A helical protein surface that mixes nonpolar side chains with charged ones sets a binder two tasks: cover the greasy groups, and leave the charges access to water or a polar partner. Here that surface belongs to a DUF86 domain-containing protein from Methanomicrobiales, and the binder is a nanobody. All structures and binding effects described here are computed, not measured.

Target sequence: MNQTDALDLLIQTDTYLQESKEWLLHSYQICSGIGKKSAYSIEEMDAFEALSSRFARSSDILIQQMFRTIGVVELEPGGSVLDRINRAEKMGYIESAHDVRTIREIRNTIVHEYQHSEIIQLFHDLLDTTPILLESIESTHAYIARYQEK

Starting nanobody: QVQLVESGGGLVQPGGSLRLSCAASGFTISKYTMGWFRQDPGKEREFVAALRGKGGETAYADSVKGRFTISRDNAKNTLYLQMNNPKPEDTAVYYCARAVRYSSGPSGYLPIYWGQGTQVTVSS

Folding the sequences together gives this model.
Amino acid sequence: MNQTDALDLLIQTDTYLQESKEWLLHSYQICSGIGKKSAYSIEEMDAFEALSSRFARSSDILIQQMFRTIGVVELEPGGSVLDRINRAEKMGYIESAHDVRTIREIRNTIVHEYQHSEIIQLFHDLLDTTPILLESIESTHAYIARYQEK
Amino acid sequence: QVQLVESGGGLVQPGGSLRLSCAASGFTISKYTMGWFRQDPGKEREFVAALRGKGGETAYADSVKGRFTISRDNAKNTLYLQMNNPKPEDTAVYYCARAVRYSSGPSGYLPIYWGQGTQVTVSS
Repeated sequence: MNQTDALDLLIQTDTYLQESKEWLLHSYQICSGIGKKSAYSIEEMDAFEALSSRFARSSDILIQQMFRTIGVVELEPGGSVLDRINRAEKMGYIESAHDVRTIREIRNTIVHEYQHSEIIQLFHDLLDTTPILLESIESTHAYIARYQEK
Repeated sequence: QVQLVESGGGLVQPGGSLRLSCAASGFTISKYTMGWFRQDPGKEREFVAALRGKGGETAYADSVKGRFTISRDNAKNTLYLQMNNPKPEDTAVYYCARAVRYSSGPSGYLPIYWGQGTQVTVSS
């Protein structure tokens, strides 16, 4: 992939990420108003299912697409997902690699099969962790501004 | 468990000063972004000031810039808001919060834990 194509992809990916962040924030505000409970109504379950879907989408765009594309632009292509998370911390566009690994673990729980007995804990974890995902999206967005001035 | 307890509110004269304190427990404040928010009855909460954990960068709402100062004492795990030259429009309940930055600009902070609030009344 040449540098011009990588820069175009970075800008496009950030556009998708910012759009997904708006929906994620919306769901978070609803679910934070519901709060942590041991049982949820059907309507509350629907709200948390929307939060979980938007969390997974935003985390995938950030971790799977944005971090990879930044690496290509910075001439550090390849590596594992964990390598890209560690680089994001090293380069300063996320605060903590540990926090982003936690985001990834929650995303894996959402997209992989889990038992119904764990769904309440997932919703609590989403409430605890979504602010960190929102922060990571913003810090990455602020970092890539350096590539948008031609 | 995260707890934030505000104190130091009260009645203050315009042009005077008041210092708010926020004792934090359950976490180390120097590792997190901390902030002050305020709310009048019937209105939405508004951002006042933030202090980032790493680097100690500060941000202020335009309405308080130059008059209010956010600071912390890491040894006491305590956040402060020094309110100099308060105006009647600064009358509100003030909340200490642990926050994250989710957007650019001075109001782009999202509080995730709150204290109970402390009332500040600036006489007119």

Numbering runs sequentially along each chain, not by an antibody scheme. The starting nanobody uses its CDR3 loop: V100 rests against target P131 and E135, L110 against Y28, and I112 against P131. Binder Y102 touches target L25 and makes a backbone hydrogen bond to K21, while binder S104 makes one to E138. Each round changes the parent, the best nanobody so far.

## Round 1: Y113W

What does a larger ring do in Y113W? It is predicted to be deleterious, so the parent stays. Neither tyrosine nor tryptophan holds a steady contact with the target here, leaving the loss unexplained.

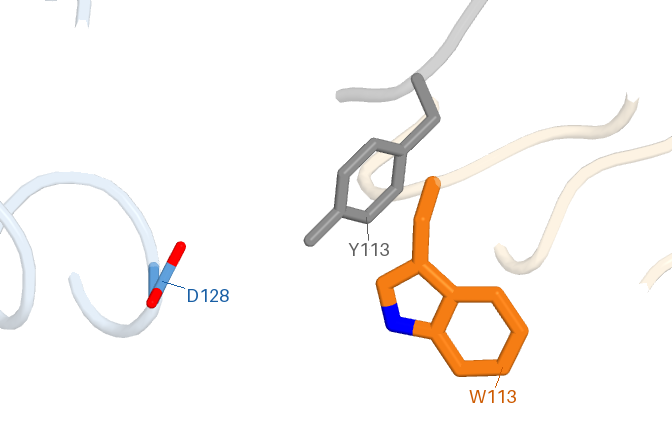
Y113W near target D128, with the old side chain gray, the new one orange and the target blue. Only one of the repeated predictions is pictured each time, with dashes for its possible hydrogen bonds; the text follows the consensus of the predictions, so the two can differ.

## Round 2: V100S and L110F

How do V100S and L110F fare together? They bring a large predicted loss, and the nanobody can no longer be placed reliably. Serine may be too polar for target P131, or phenylalanine too bulky beside target Y28; either change could be responsible.

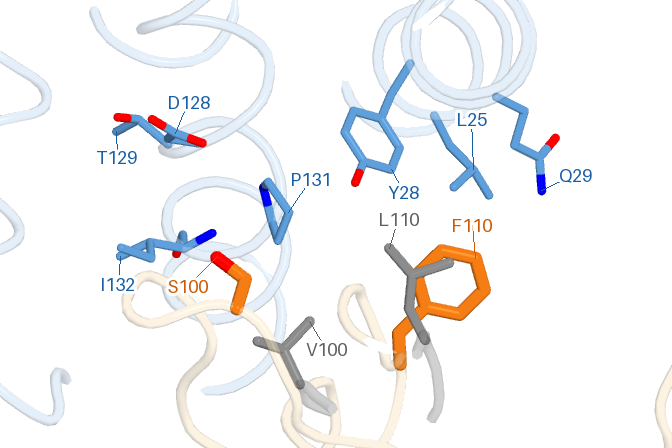
V100S and L110F laid onto the parent's pose, near target Y28 and P131.

## Round 3: S103Y and L110A

What follows from pairing S103Y with L110A? The variant comes out far behind in the prediction, with no dependable binding geometry. Alanine would remove much of the side chain that meets target Y28. Tyrosine also adds bulk where serine only grazes target K21 and E138, so the cause remains open.

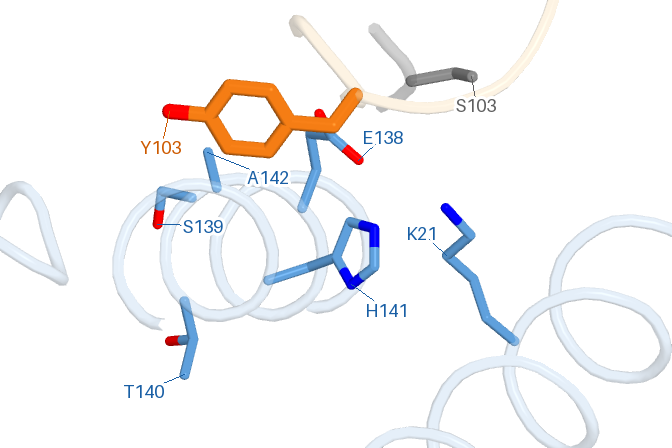
S103Y laid onto the parent's pose, near target K21 and E138.

## Round 4: Y102F and Y113F

What if two hydroxyls are removed, through Y102F and Y113F? The modelled interaction gets much weaker. In the parent, Y102 meets target K21 and L25, while Y113 has no lasting partner. The variant's placement is uncertain, and the contacts do not explain why such small changes cost so much.

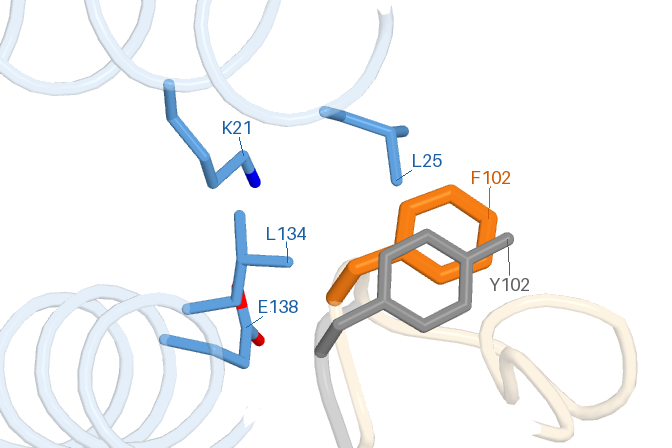
Y102F among target K21, L25, L134 and E138.

## Round 5: Y102K

How does a positive charge fare in Y102K? It is expected to hurt badly, and no clear docking emerges. Lysine is probably a poor replacement for a ring that lies against target L25, and it may also repel target K21.

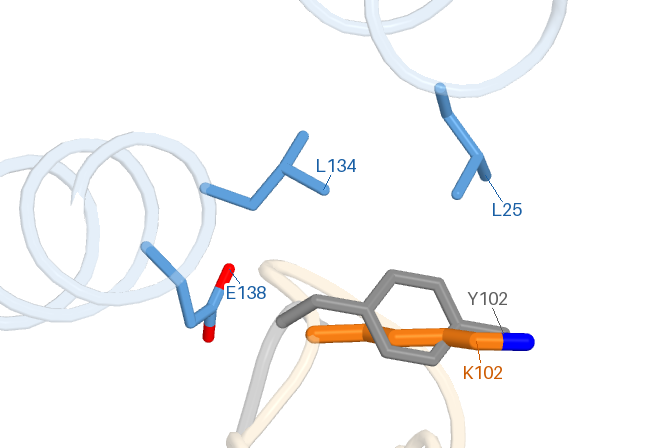
Y102K laid onto the parent's pose, near target L25, L134 and E138.

## Round 6: I112Y

What comes of trading a branched side chain for a ring in I112Y? The change is predicted to be beneficial and enters the parent. Tyrosine keeps the contact with target P131, and neighbouring binder Y113 gains a hydrogen bond to target D128. Aromatic rings often sit well against proline, and this one may position the loop for the new bond.

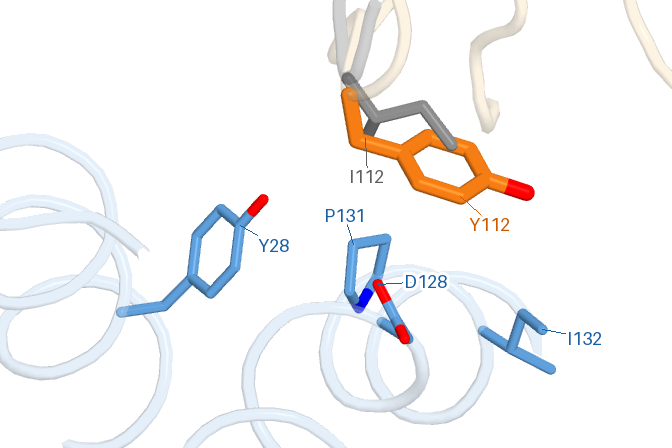
I112Y beside target Y28, D128, P131 and I132.

## Round 7: Y102I and P111A

Where do Y102I and P111A leave the design? It comes out ahead in the prediction, and both changes carry forward. I102 preserves the backbone bond to target K21 and the contact with L25, and also reaches L134, suggesting a good fit between the two leucines. Binder position 111 has no steady contact before or after, but removing proline could alter the loop, so neither change earns sole credit.

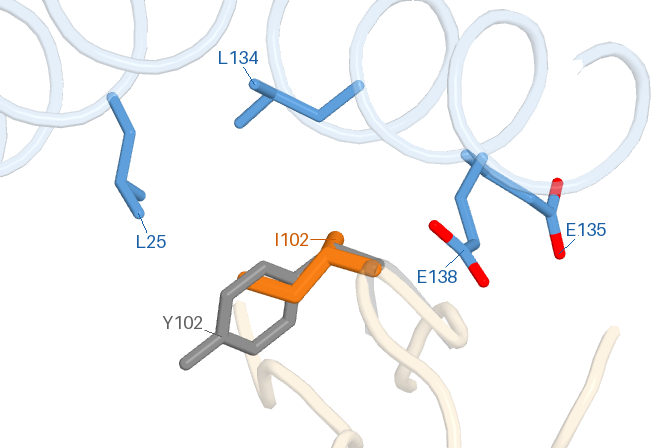
Y102I near target L25, L134, E135 and E138.

## Round 8: Y112K

What happens when the ring gives way to lysine in Y112K? The result is a large predicted loss, with no reliable placement on the target. A flexible, charged chain presumably cannot replace the broad face that tyrosine offers target P131.

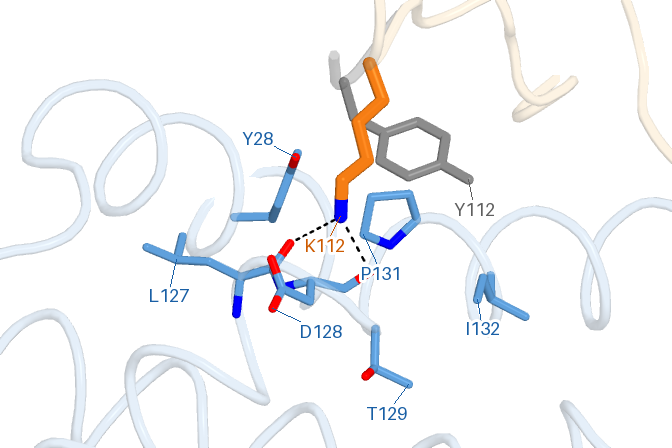
Y112K near target Y28, D128 and P131.

## Round 9: I102Y and Y109F

How does the reversal I102Y fare alongside Y109F? The pair is predicted to be neutral, and the parent stays. Y102 keeps target K21 and L25 as partners but loses L134, while binder position 109 remains without steady contact. Unless Y109F compensates, reaching L134 seems to matter little.

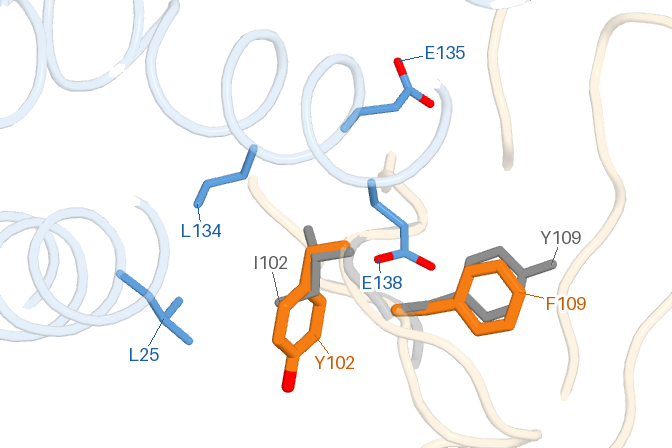
I102Y and Y109F, with target L25, L134, E135 and E138.

## Round 10: R101K and S103E

What do R101K and S103E do to the interface? The modelled interaction is about as strong as before, and neither is kept. Old and new residues alike only brush the target, position 101 at E135 and E138, and position 103 at K21 and E138. Binder K54 gains a hydrogen bond to the backbone of target E95, without a net predicted benefit.

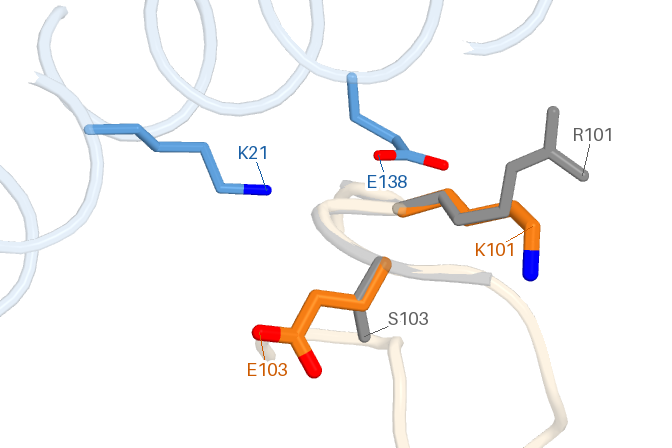
R101K and S103E near target K21 and E138.

## Round 11: K31R and A99I

What is the effect of K31R in CDR1 with A99I in CDR3? Together they give a predicted gain and form the new parent. Neither position holds a steady target contact before or after, so the contacts offer no explanation. An effect on loop shape is one possibility.

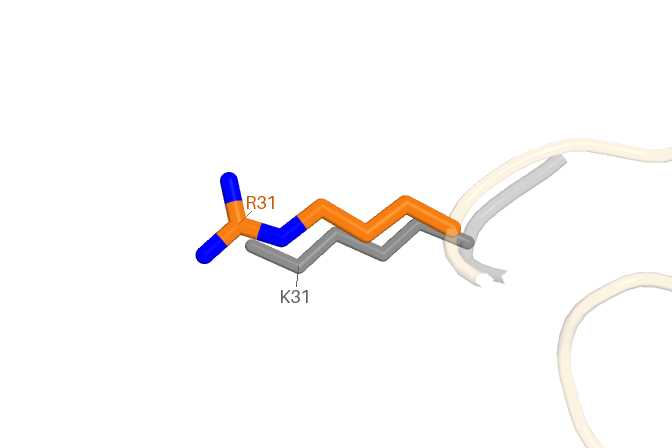
K31R, with no target residue close enough to draw.

## Round 12: R52H and Y112G

How does the design respond to R52H and Y112G? It falls far behind in the prediction and has no well-defined docking. In the parent, R52 of CDR2 forms a salt bridge with target E95, which a shorter, mostly neutral histidine is unlikely to keep. Glycine leaves no side chain to cover target P131. Either loss could matter.

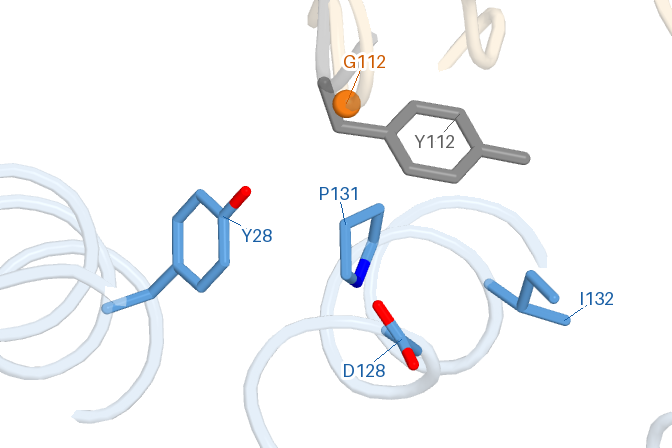
Y112G laid onto the parent's pose, near target Y28, D128 and P131.

## Round 13: T33Y and S103R

What do the larger side chains of T33Y and S103R bring? They are predicted to be neutral and are not retained. Binder position 33 still only skims target E135. R103, where serine grazed target E138, forms a salt bridge with E22 but sits close to positive K21. Binder L110 also loses a contact with target P131, so these effects may cancel.

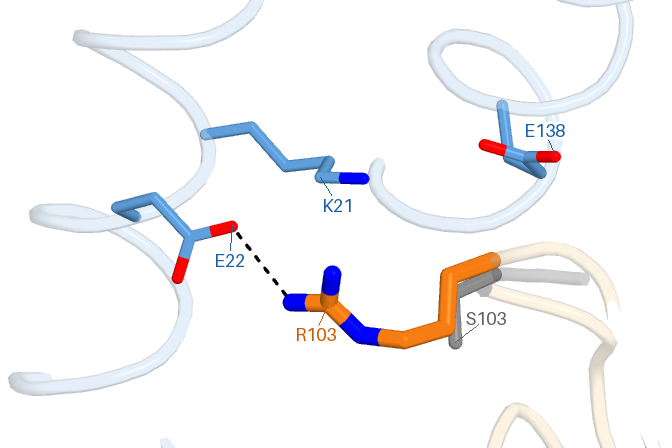
S103R among target K21, E22 and E138.

## Round 14: G55T and Y112I

What happens when G55T accompanies the reversal Y112I? The pair is predicted to be strongly deleterious. I112 still meets target P131, but binder Y113 loses its bond to target D128, mirroring round 6. A new salt bridge from binder K54 to target E95 does not make up the difference. Binder position 55 has no steady contact either way, though losing glycine's flexibility could add to the cost.

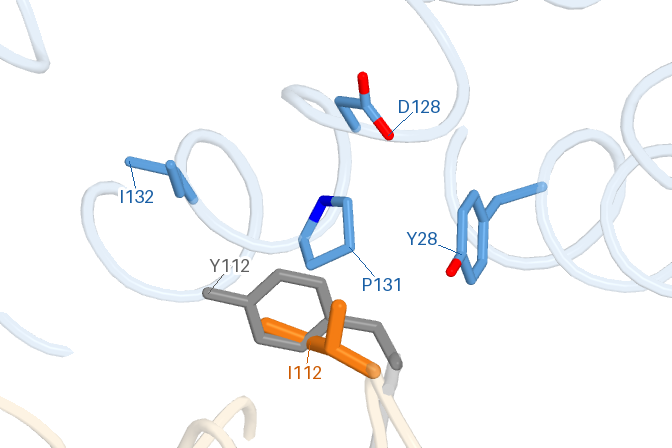
Y112I beside target Y28, D128, P131 and I132.

## Round 15: Y113L

What does an aliphatic side chain do in Y113L? It is expected to hurt, and the parent stands. Leucine has no hydroxyl to offer target D128 and finds no other steady partner, so the missing hydrogen bond is a likely cause.

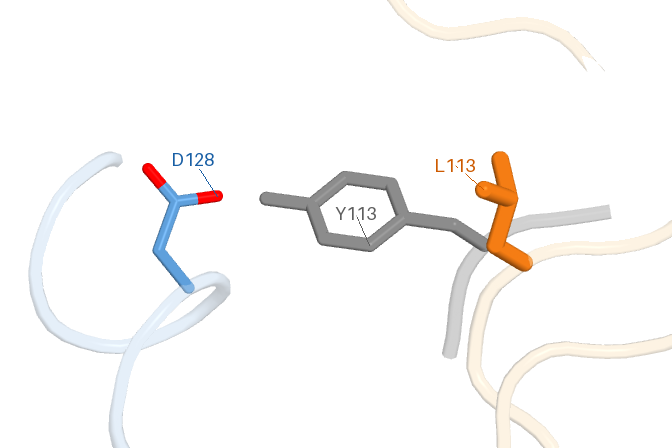
Y113L near target D128.

## What the predictions favor

The best design is the parent from round 11, carrying K31R, A99I, Y102I, P111A and I112Y. It comes out far ahead of the start in the prediction, with a confidently modelled interface.

Final nanobody: QVQLVESGGGLVQPGGSLRLSCAASGFTISRYTMGWFRQDPGKEREFVAALRGKGGETAYADSVKGRFTISRDNAKNTLYLQMNNPKPEDTAVYYCARIVRISSGPSGYLAYYWGQGTQVTVSS

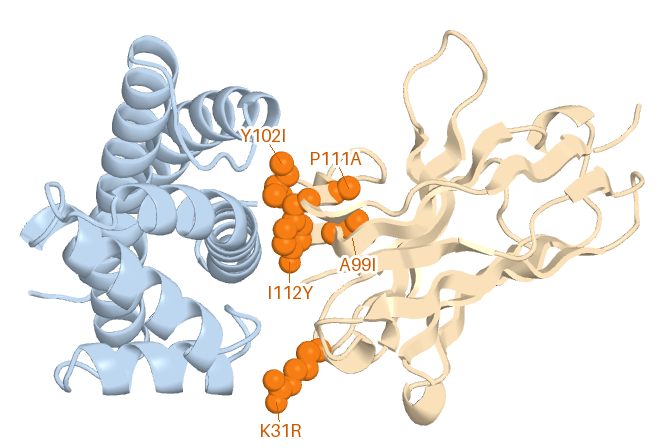
The final complex, with the target pale blue, the binder pale orange and side chains that differ from the start as orange spheres.

The predictions favor a nonpolar CDR3 core: V100 against target P131 and E135, L110 against Y28 and P131, and isoleucine or tyrosine at 102 against L25, with a backbone bond to K21. The clearest single gain is tyrosine at binder 112, which covers target P131 and appears to help binder Y113 bond to D128. In CDR2, R52 forms a salt bridge with target E95 and K54 bonds to its backbone, though neither is tested alone.

The changes to avoid are lysine at binder 102 or 112, and tryptophan or leucine at 113. Paired changes involving V100, L110 or R52 also fare poorly, as does phenylalanine at both 102 and 113. Variants with either charge at 103 show no predicted gain. Overall, the predictions favor keeping the nonpolar core and the two adjacent tyrosines over adding salt bridges around them.